# Fitting a Nanobody to a Helix-Turn-Helix Protein

The surface this nanobody covers is mainly helical, with a hydrophobic patch beside exposed glutamates, an arginine and a histidine. It belongs to a helix-turn-helix DNA binding domain protein from unclassified Caudoviricetes.

Target sequence: MSVGRTRTPHRDALEKAVRYAEEAEHCDAAQQYEDRDVRLRFAQVWGTIALASRPTGPEGSGVATPRPRKTITE

Starting nanobody: EVQLVESGGGVVQPGGSLRLSCAASGFTISDYSMYWYRQAAGIERELIASIYDGDRAYYVDSVKGRFTISRDNSENTMYLQMNSLRAEDTGLYYCTAKHRLAFLLGNPEPYRYWGQGTLVTVSS

Folding the sequences together gives this model.
Amino acid sequence: MSVGRTRTPHRDALEKAVRYAEEAEHCDAAQQYEDRDVRLRFAQVWGTIALASRPTGPEGSGVATPRPRKTITE
Amino acid sequence: EVQLVESGGGVVQPGGSLRLSCAASGFTISDYSMYWYRQAAGIERELIASIYDGDRAYYVDSVKGRFTISRDNSENTMYLQMNSLRAEDTGLYYCTAKHRLAFLLGNPEPYRYWGQGTLVTVSS
Repeated sequence: MSVGRTRTPHRDALEKAVRYAEEAEHCDAAQQYEDRDVRLRFAQVWGTIALASRPTGPEGSGVATPRPRKTITE
Repeated sequence: EVQLVESGGGVVQPGGSLRLSCAASGFTISDYSMYWYRQAAGIERELIASIYDGDRAYYVDSVKGRFTISRDNSENTMYLQMNSLRAEDTGLYYCTAKHRLAFLLGNPEPYRYWGQGTLVTVSS
């Protein structure tokens, strides 16, 4: 058992999804498009697992969608 | 209101060092992945470093070993330490931030913020 940190299937899956999504961004910047696409697929898989394993409380539905940034006008 | 403000750019000789800062306001940088991009004249903006998932760092090959990305969550500021600077490092350096969960929405680009840039000139 972990000491000082709660592990859940939802949290573990979300962390994996986030890491694959960031690795995909790095691959894209390096023009490694096949490696990028593989990592995007894994991010989707782990994101789906995270959504399917959400706790039934507010924390499980607490992924807030940030609004797109407004166009800056001077 | 959301702002990213870069500072610390200047003119240095080859082999010199600079430290860039990216001060954020309007959001908490610990919830975001943060990036340094640079743009030389006539060239598309290129990613050079990122800090994500806590304090994991990524560097492109051309800066690896010379540049160090870091952040101080209590100051809400990201840094780029640039050592052993070369003429080809000359350019406008931008910081950018993207919420770490934006990928769940399919298209993360509407959720990215950009700074205005700070100029680094490496001249002999």

All structures and binding changes here are computational predictions, not observations. Each chain is numbered sequentially, without an antibody numbering scheme. Mutations are always in the binder, whose binding loops are CDR1, CDR2 and CDR3.

## Candidate 1

Q: How does Y58P/R100L, in CDR2 and CDR3, compare with the starting design?

A: It is predicted to be deleterious. Y58 originally rests against target H26, while R100 grazes target V18. The variant cannot be placed reliably. Proline may cost the ring contact or distort the backbone, but neither mutation is isolated.

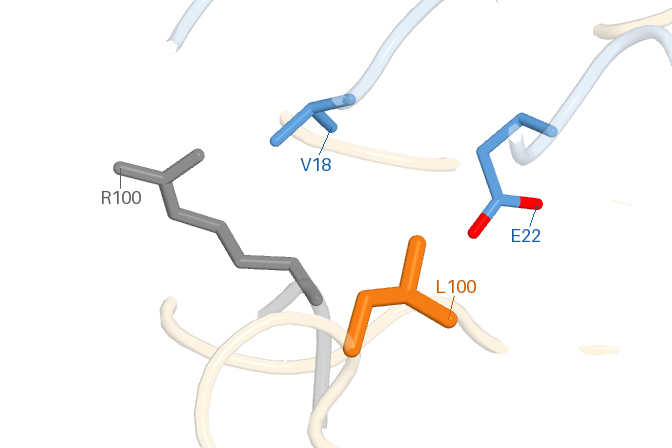
R100L overlaid on the earlier pose near target V18 and E22, with the old side chain gray, the new one orange and target residues blue. Dashes in these pictures mark polar contacts in a single prediction; a bond that most other predictions lack is treated as absent in the text.

## Candidate 2

Q: What does K98Y do in CDR3?

A: It is expected to give a weaker binder. K98 forms a salt bridge with target E25, which uncharged tyrosine cannot reproduce. That loss is the likely cause, although the new binding geometry is uncertain.

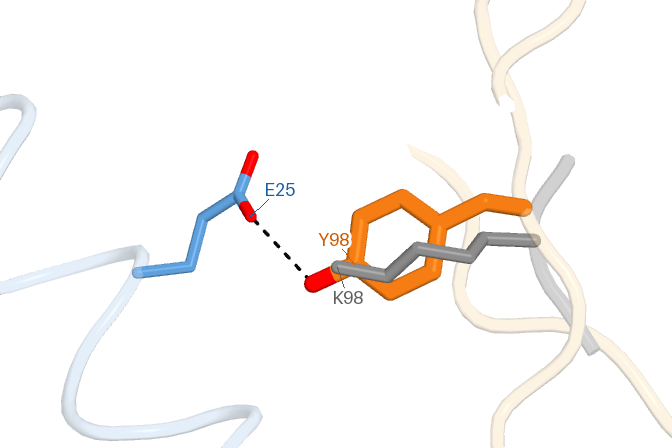
K98Y beside target E25.

## Candidate 3

Q: What happens when L101N makes a CDR3 position polar?

A: The mutation is predicted to be neutral and is not kept. L101 touches target L14 and V63, whereas asparagine finds no lasting partner and the binder shifts. Those hydrophobic contacts appear dispensable.

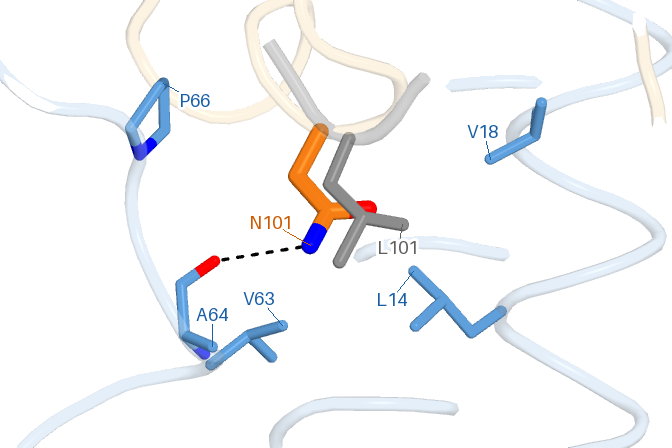
L101N with target L14, V18 and V63.

## Candidate 4

Q: How does Y111T, also in CDR3, fare?

A: It is predicted to be tolerated, without gain, so the starting design stays. Y111 lies along target P66, R67 and P68, near the C-terminus. Threonine gives up these contacts, the pose moves, and binder D53 stops pressing against target R19. The contacts do not explain why this costs so little.

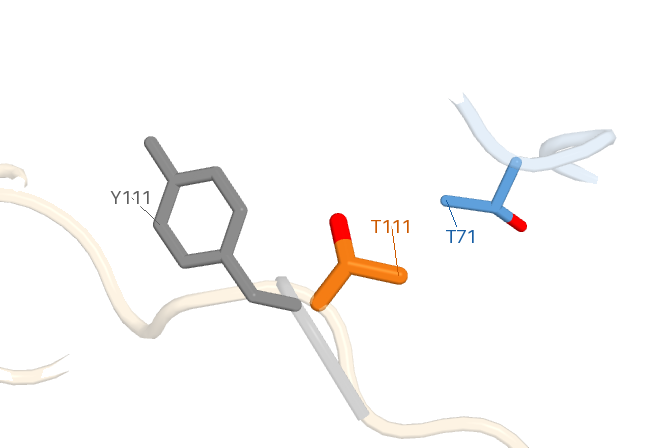
Y111T near target T71, with the old binder overlaid on the new pose.

## Candidate 5

Q: What follows from Y52K/L101H, in CDR2 and CDR3?

A: The calculation disfavors it. Y52 sits against target E22 and H26, and L101 against target L14 and V63. Their replacements cannot be located with confidence. Since position 101 tolerates asparagine, losing the ring at 52 is the likelier, though unproven, cause.

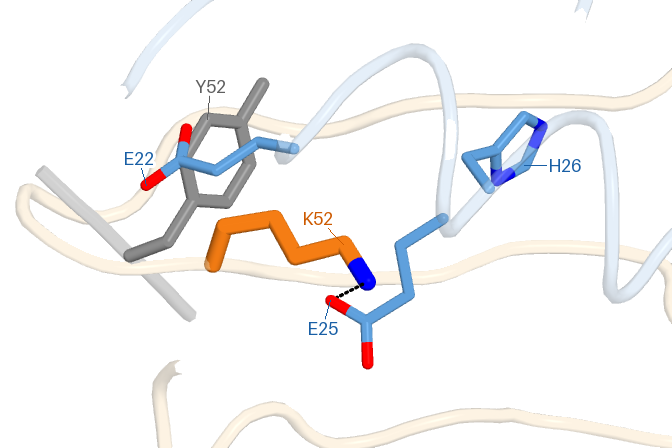
Y52K with target E22, E25 and H26.

## Candidate 6

Q: How does S50Q/F103S, in the same loops, change things?

A: This candidate is predicted to bind more weakly. S50 hydrogen-bonds to target H26, and F103 covers target A17, V18, A21 and A43. No dependable pose emerges, but glutamine may crowd the histidine, and serine is a poor match for a hydrophobic patch.

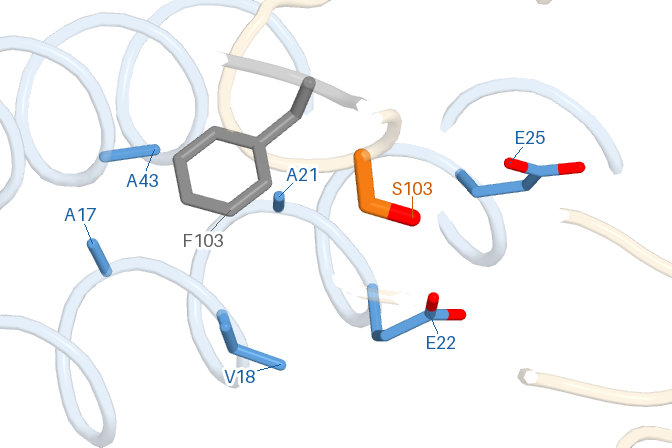
F103S overlaid on the earlier pose near target A17, V18, A21 and A43.

## Candidate 7

Q: What about S50L/Y52K, both in CDR2?

A: The pair is predicted to be damaging. Both original residues meet target H26. Leucine lacks serine's hydrogen-bonding hydroxyl and lysine lacks tyrosine's flat face, so either could be responsible. The new contacts are unresolved.

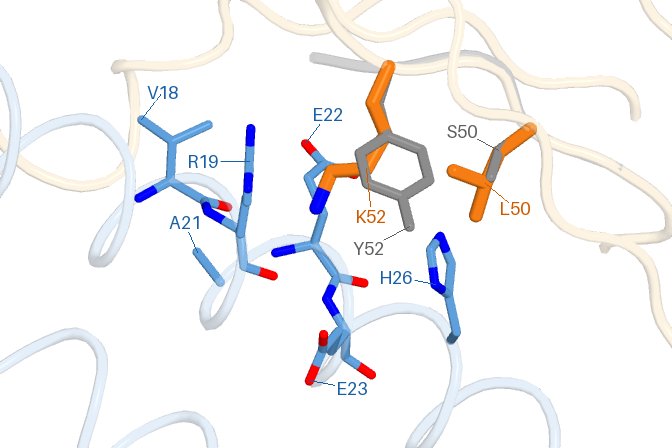
S50L/Y52K overlaid on the earlier pose near target E22, E23 and H26.

## Candidate 8

Q: What results from R56N/F103W, in CDR2 and CDR3?

A: A weaker binder is expected. R56 touches target R19 despite their shared positive charge, and F103 occupies the hydrophobic patch. Asparagine should ease the repulsion but may lose contact, while tryptophan may be too bulky. Without a reliable pose, both explanations remain open.

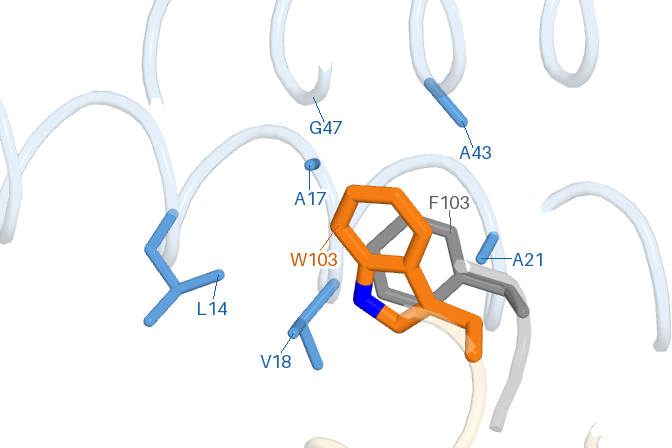
F103W among target L14, A17, V18, A21 and A43.

## Candidate 9

Q: How does CDR3 respond to L101N/F103I?

A: The combination is predicted to be deleterious. Both original side chains touch hydrophobic target residues, and the variant's placement is unclear. Because L101N alone is neutral, suspicion falls on F103I or the pairing: isoleucine may cover target A17, V18 and A21 less well than phenylalanine.

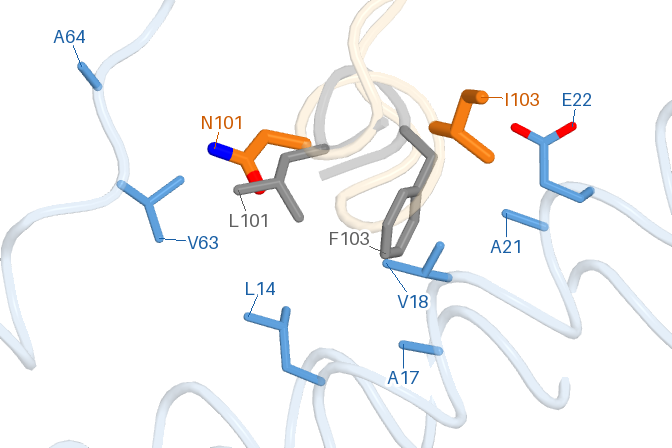
L101N/F103I overlaid on the earlier pose near target L14, A17, V18 and A21.

## Candidate 10

Q: What is the effect of S33K/Y58G, in CDR1 and CDR2?

A: It is strongly disfavored by the calculation. S33 hydrogen-bonds to target E22, and Y58 leans on target H26. The variant has no trustworthy pose. Lysine complements glutamate in charge but may not fit, and glycine removes the aromatic side chain entirely.

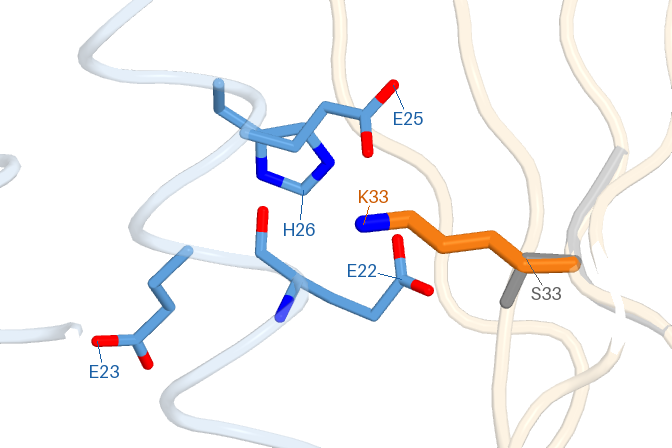
S33K overlaid on the earlier pose near target E22, E23, E25 and H26.

## Candidate 11

Q: How does Y52D in CDR2 fare?

A: It is predicted to bind more weakly. The ring against target E22 and H26 becomes a short, negative side chain. Its position is uncertain, but lost packing and repulsion from E22 are plausible causes.

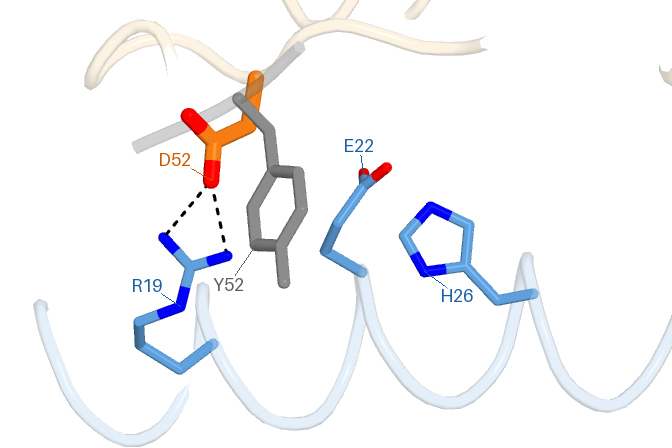
Y52D with target R19, E22 and H26.

## Candidate 12

Q: How does Y52F in CDR2 fare?

A: It is predicted to be beneficial and becomes the best design so far. Phenylalanine keeps the contacts with target E22 and H26, suggesting that the ring matters and the hydroxyl is unnecessary.

The pose also shifts. Binder Y35 moves its hydrogen bond from target E22 to E25, binder S50 settles against target H26, and binder R56 gains a salt bridge to target E22. These changes may outweigh the packing lost between binder D53 and target R19, and between binder F103 and target A43.

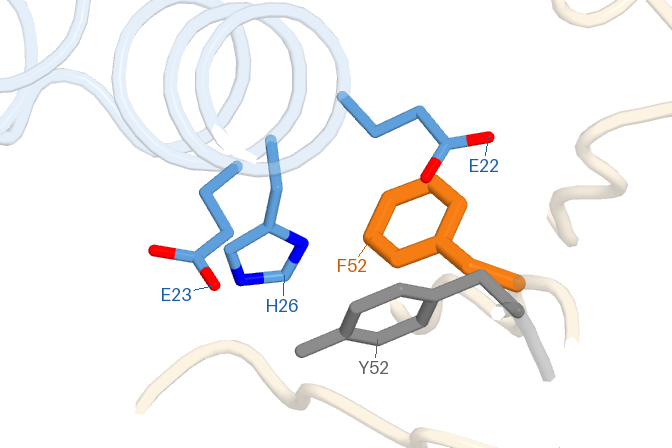
Y52F with target E22, E23 and H26.

## Candidate 13

Q: With F52 in place, what does neighboring D53S/G54D do?

A: This candidate is predicted to bind much more tightly, and both mutations are carried forward. D53 sits near the like charges of target E15 and E22, whereas S53 hydrogen-bonds to E22 through both backbone and side chain. G54 has no stable partner, but D54 forms a salt bridge with target R19, although it too lies near E22.

Binder F52 gains contact with target E23, and binder R56 loses its charge conflict with target R19. Binder S33 trades its hydrogen bond to target E22 for packing, and binder Y35 loses its bond to target E25. Moving the negative charge along the loop plausibly suits the helix better, though neither mutation can take the credit alone.

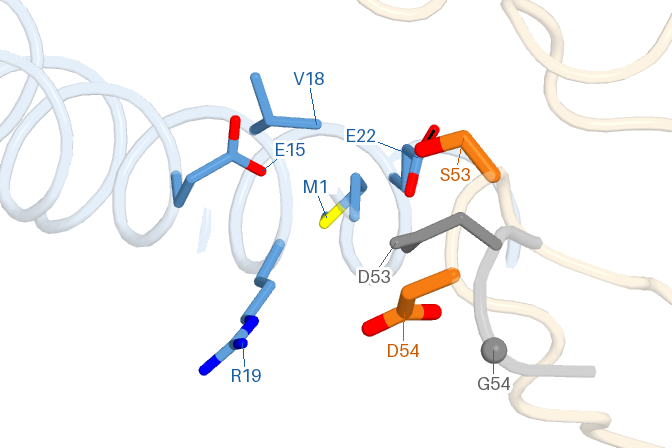
D53S/G54D with target E15, R19 and E22.

## Candidate 14

Q: What does R56N do in this revised CDR2?

A: It is predicted to be severely damaging relative to the best design so far. R56 now lies against target R19 and E23, forming a salt bridge with the latter. Asparagine holds neither, the pose shifts, and binder Y58 loses its hydrogen bond and packing with E23. Arginine's reach and charge appear to anchor this region.

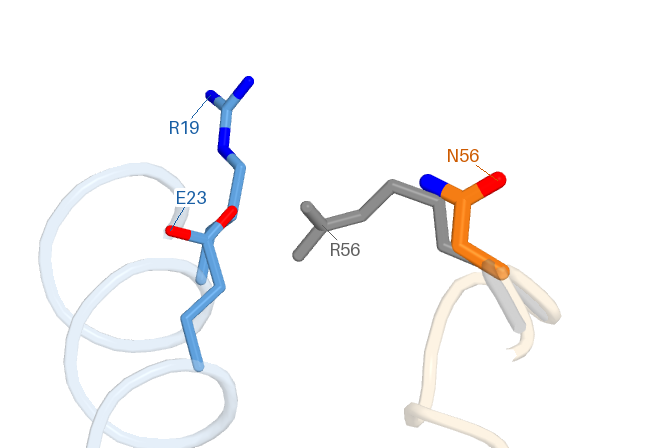
R56N with target R19 and E23.

## Candidate 15

Q: What comes of S30T/P110K, in CDR1 and CDR3?

A: The pair is predicted to be neutral and is not adopted. Neither residue at 30 engages the target consistently, nor does P110 in the best design so far. K110 touches target P68 and makes a backbone hydrogen bond with target R69, while binder Y111 meets target P66. Contacts with this stretch seem to add little.

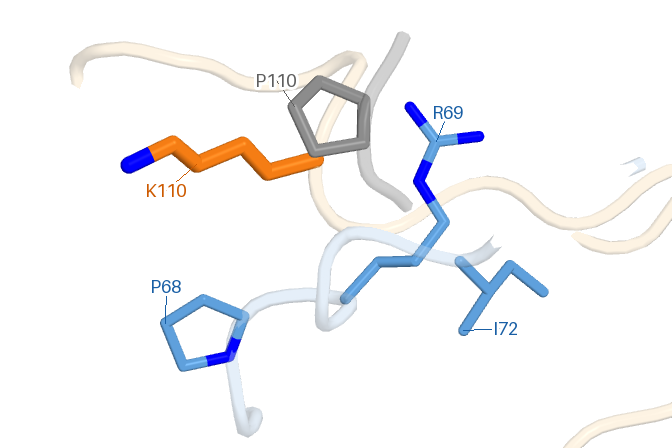
P110K with target P68, R69 and I72.

## Candidate 16

Q: How does S50P/Y111Q, in CDR2 and CDR3, compare?

A: It is expected to be a far weaker binder. Proline loses the hydrogen bond and packing that S50 makes with target H26. The binder shifts, gaining some polar contacts but pulling its framework L47 off target H26 and A30 and returning its R56 to a charge conflict with target R19. Position 111 has no persistent contact before or after, making S50P the likelier cause.

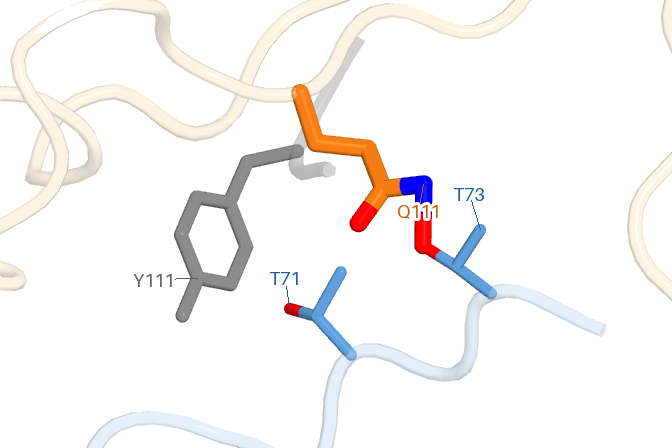
Y111Q near target T71 and T73, with the old binder overlaid on the new pose.

## Candidate 17

Q: What happens with F52K/Y113L, in CDR2 and CDR3?

A: The calculation strongly disfavors it. F52 spans target E22, E23 and H26, while Y113 has no regular partner in the best design so far. The variant cannot be confidently placed, but losing the ring at 52 is the probable cause, consistent with the earlier charged replacements.

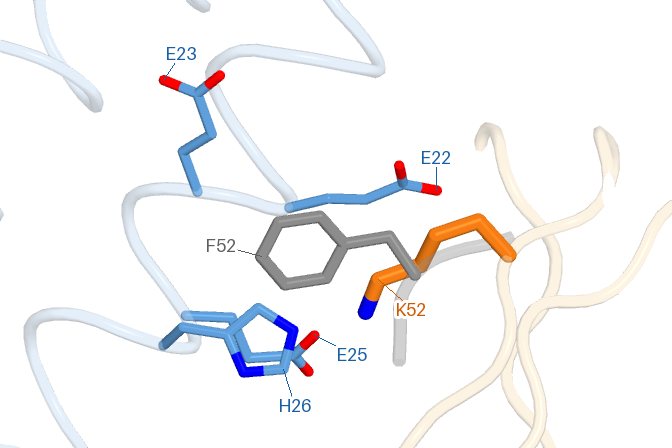
F52K with target E22, E23, E25 and H26.

## What this target wants

The best design overall is candidate 13, which carries Y52F/D53S/G54D. It is predicted to bind much more tightly than the start, with moderate confidence in its modelled interface.

Final sequence: EVQLVESGGGVVQPGGSLRLSCAASGFTISDYSMYWYRQAAGIERELIASIFSDDRAYYVDSVKGRFTISRDNSENTMYLQMNSLRAEDTGLYYCTAKHRLAFLLGNPEPYRYWGQGTLVTVSS

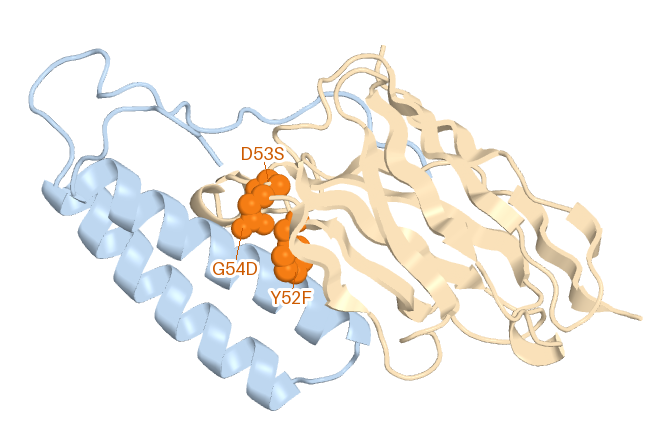
The final complex, with the target pale blue, the binder pale orange and the side chains that differ from the start as orange spheres.

The predictions favor a CDR2 closely matched to target R19, E22, E23 and H26. That means a small hydrogen-bonding residue at 50, phenylalanine at 52, serine at 53 together with aspartate at 54, and arginine at 56. Tyrosine at 58 and serine at CDR1 position 33 look worth keeping, though they are changed only in pairs.

In CDR3, the predictions favor a positive charge at 98, which joins binder R112 in pairing with target E25, and probably phenylalanine at 103 over target A17, V18 and A21. Positions 101, 110 and 111 appear more permissive.

They argue against charged residues at 52, shortening and neutralizing 56, and, less directly, proline at 50 or proline and glycine at 58. Extra contacts with the target's C-terminal stretch bring no predicted gain.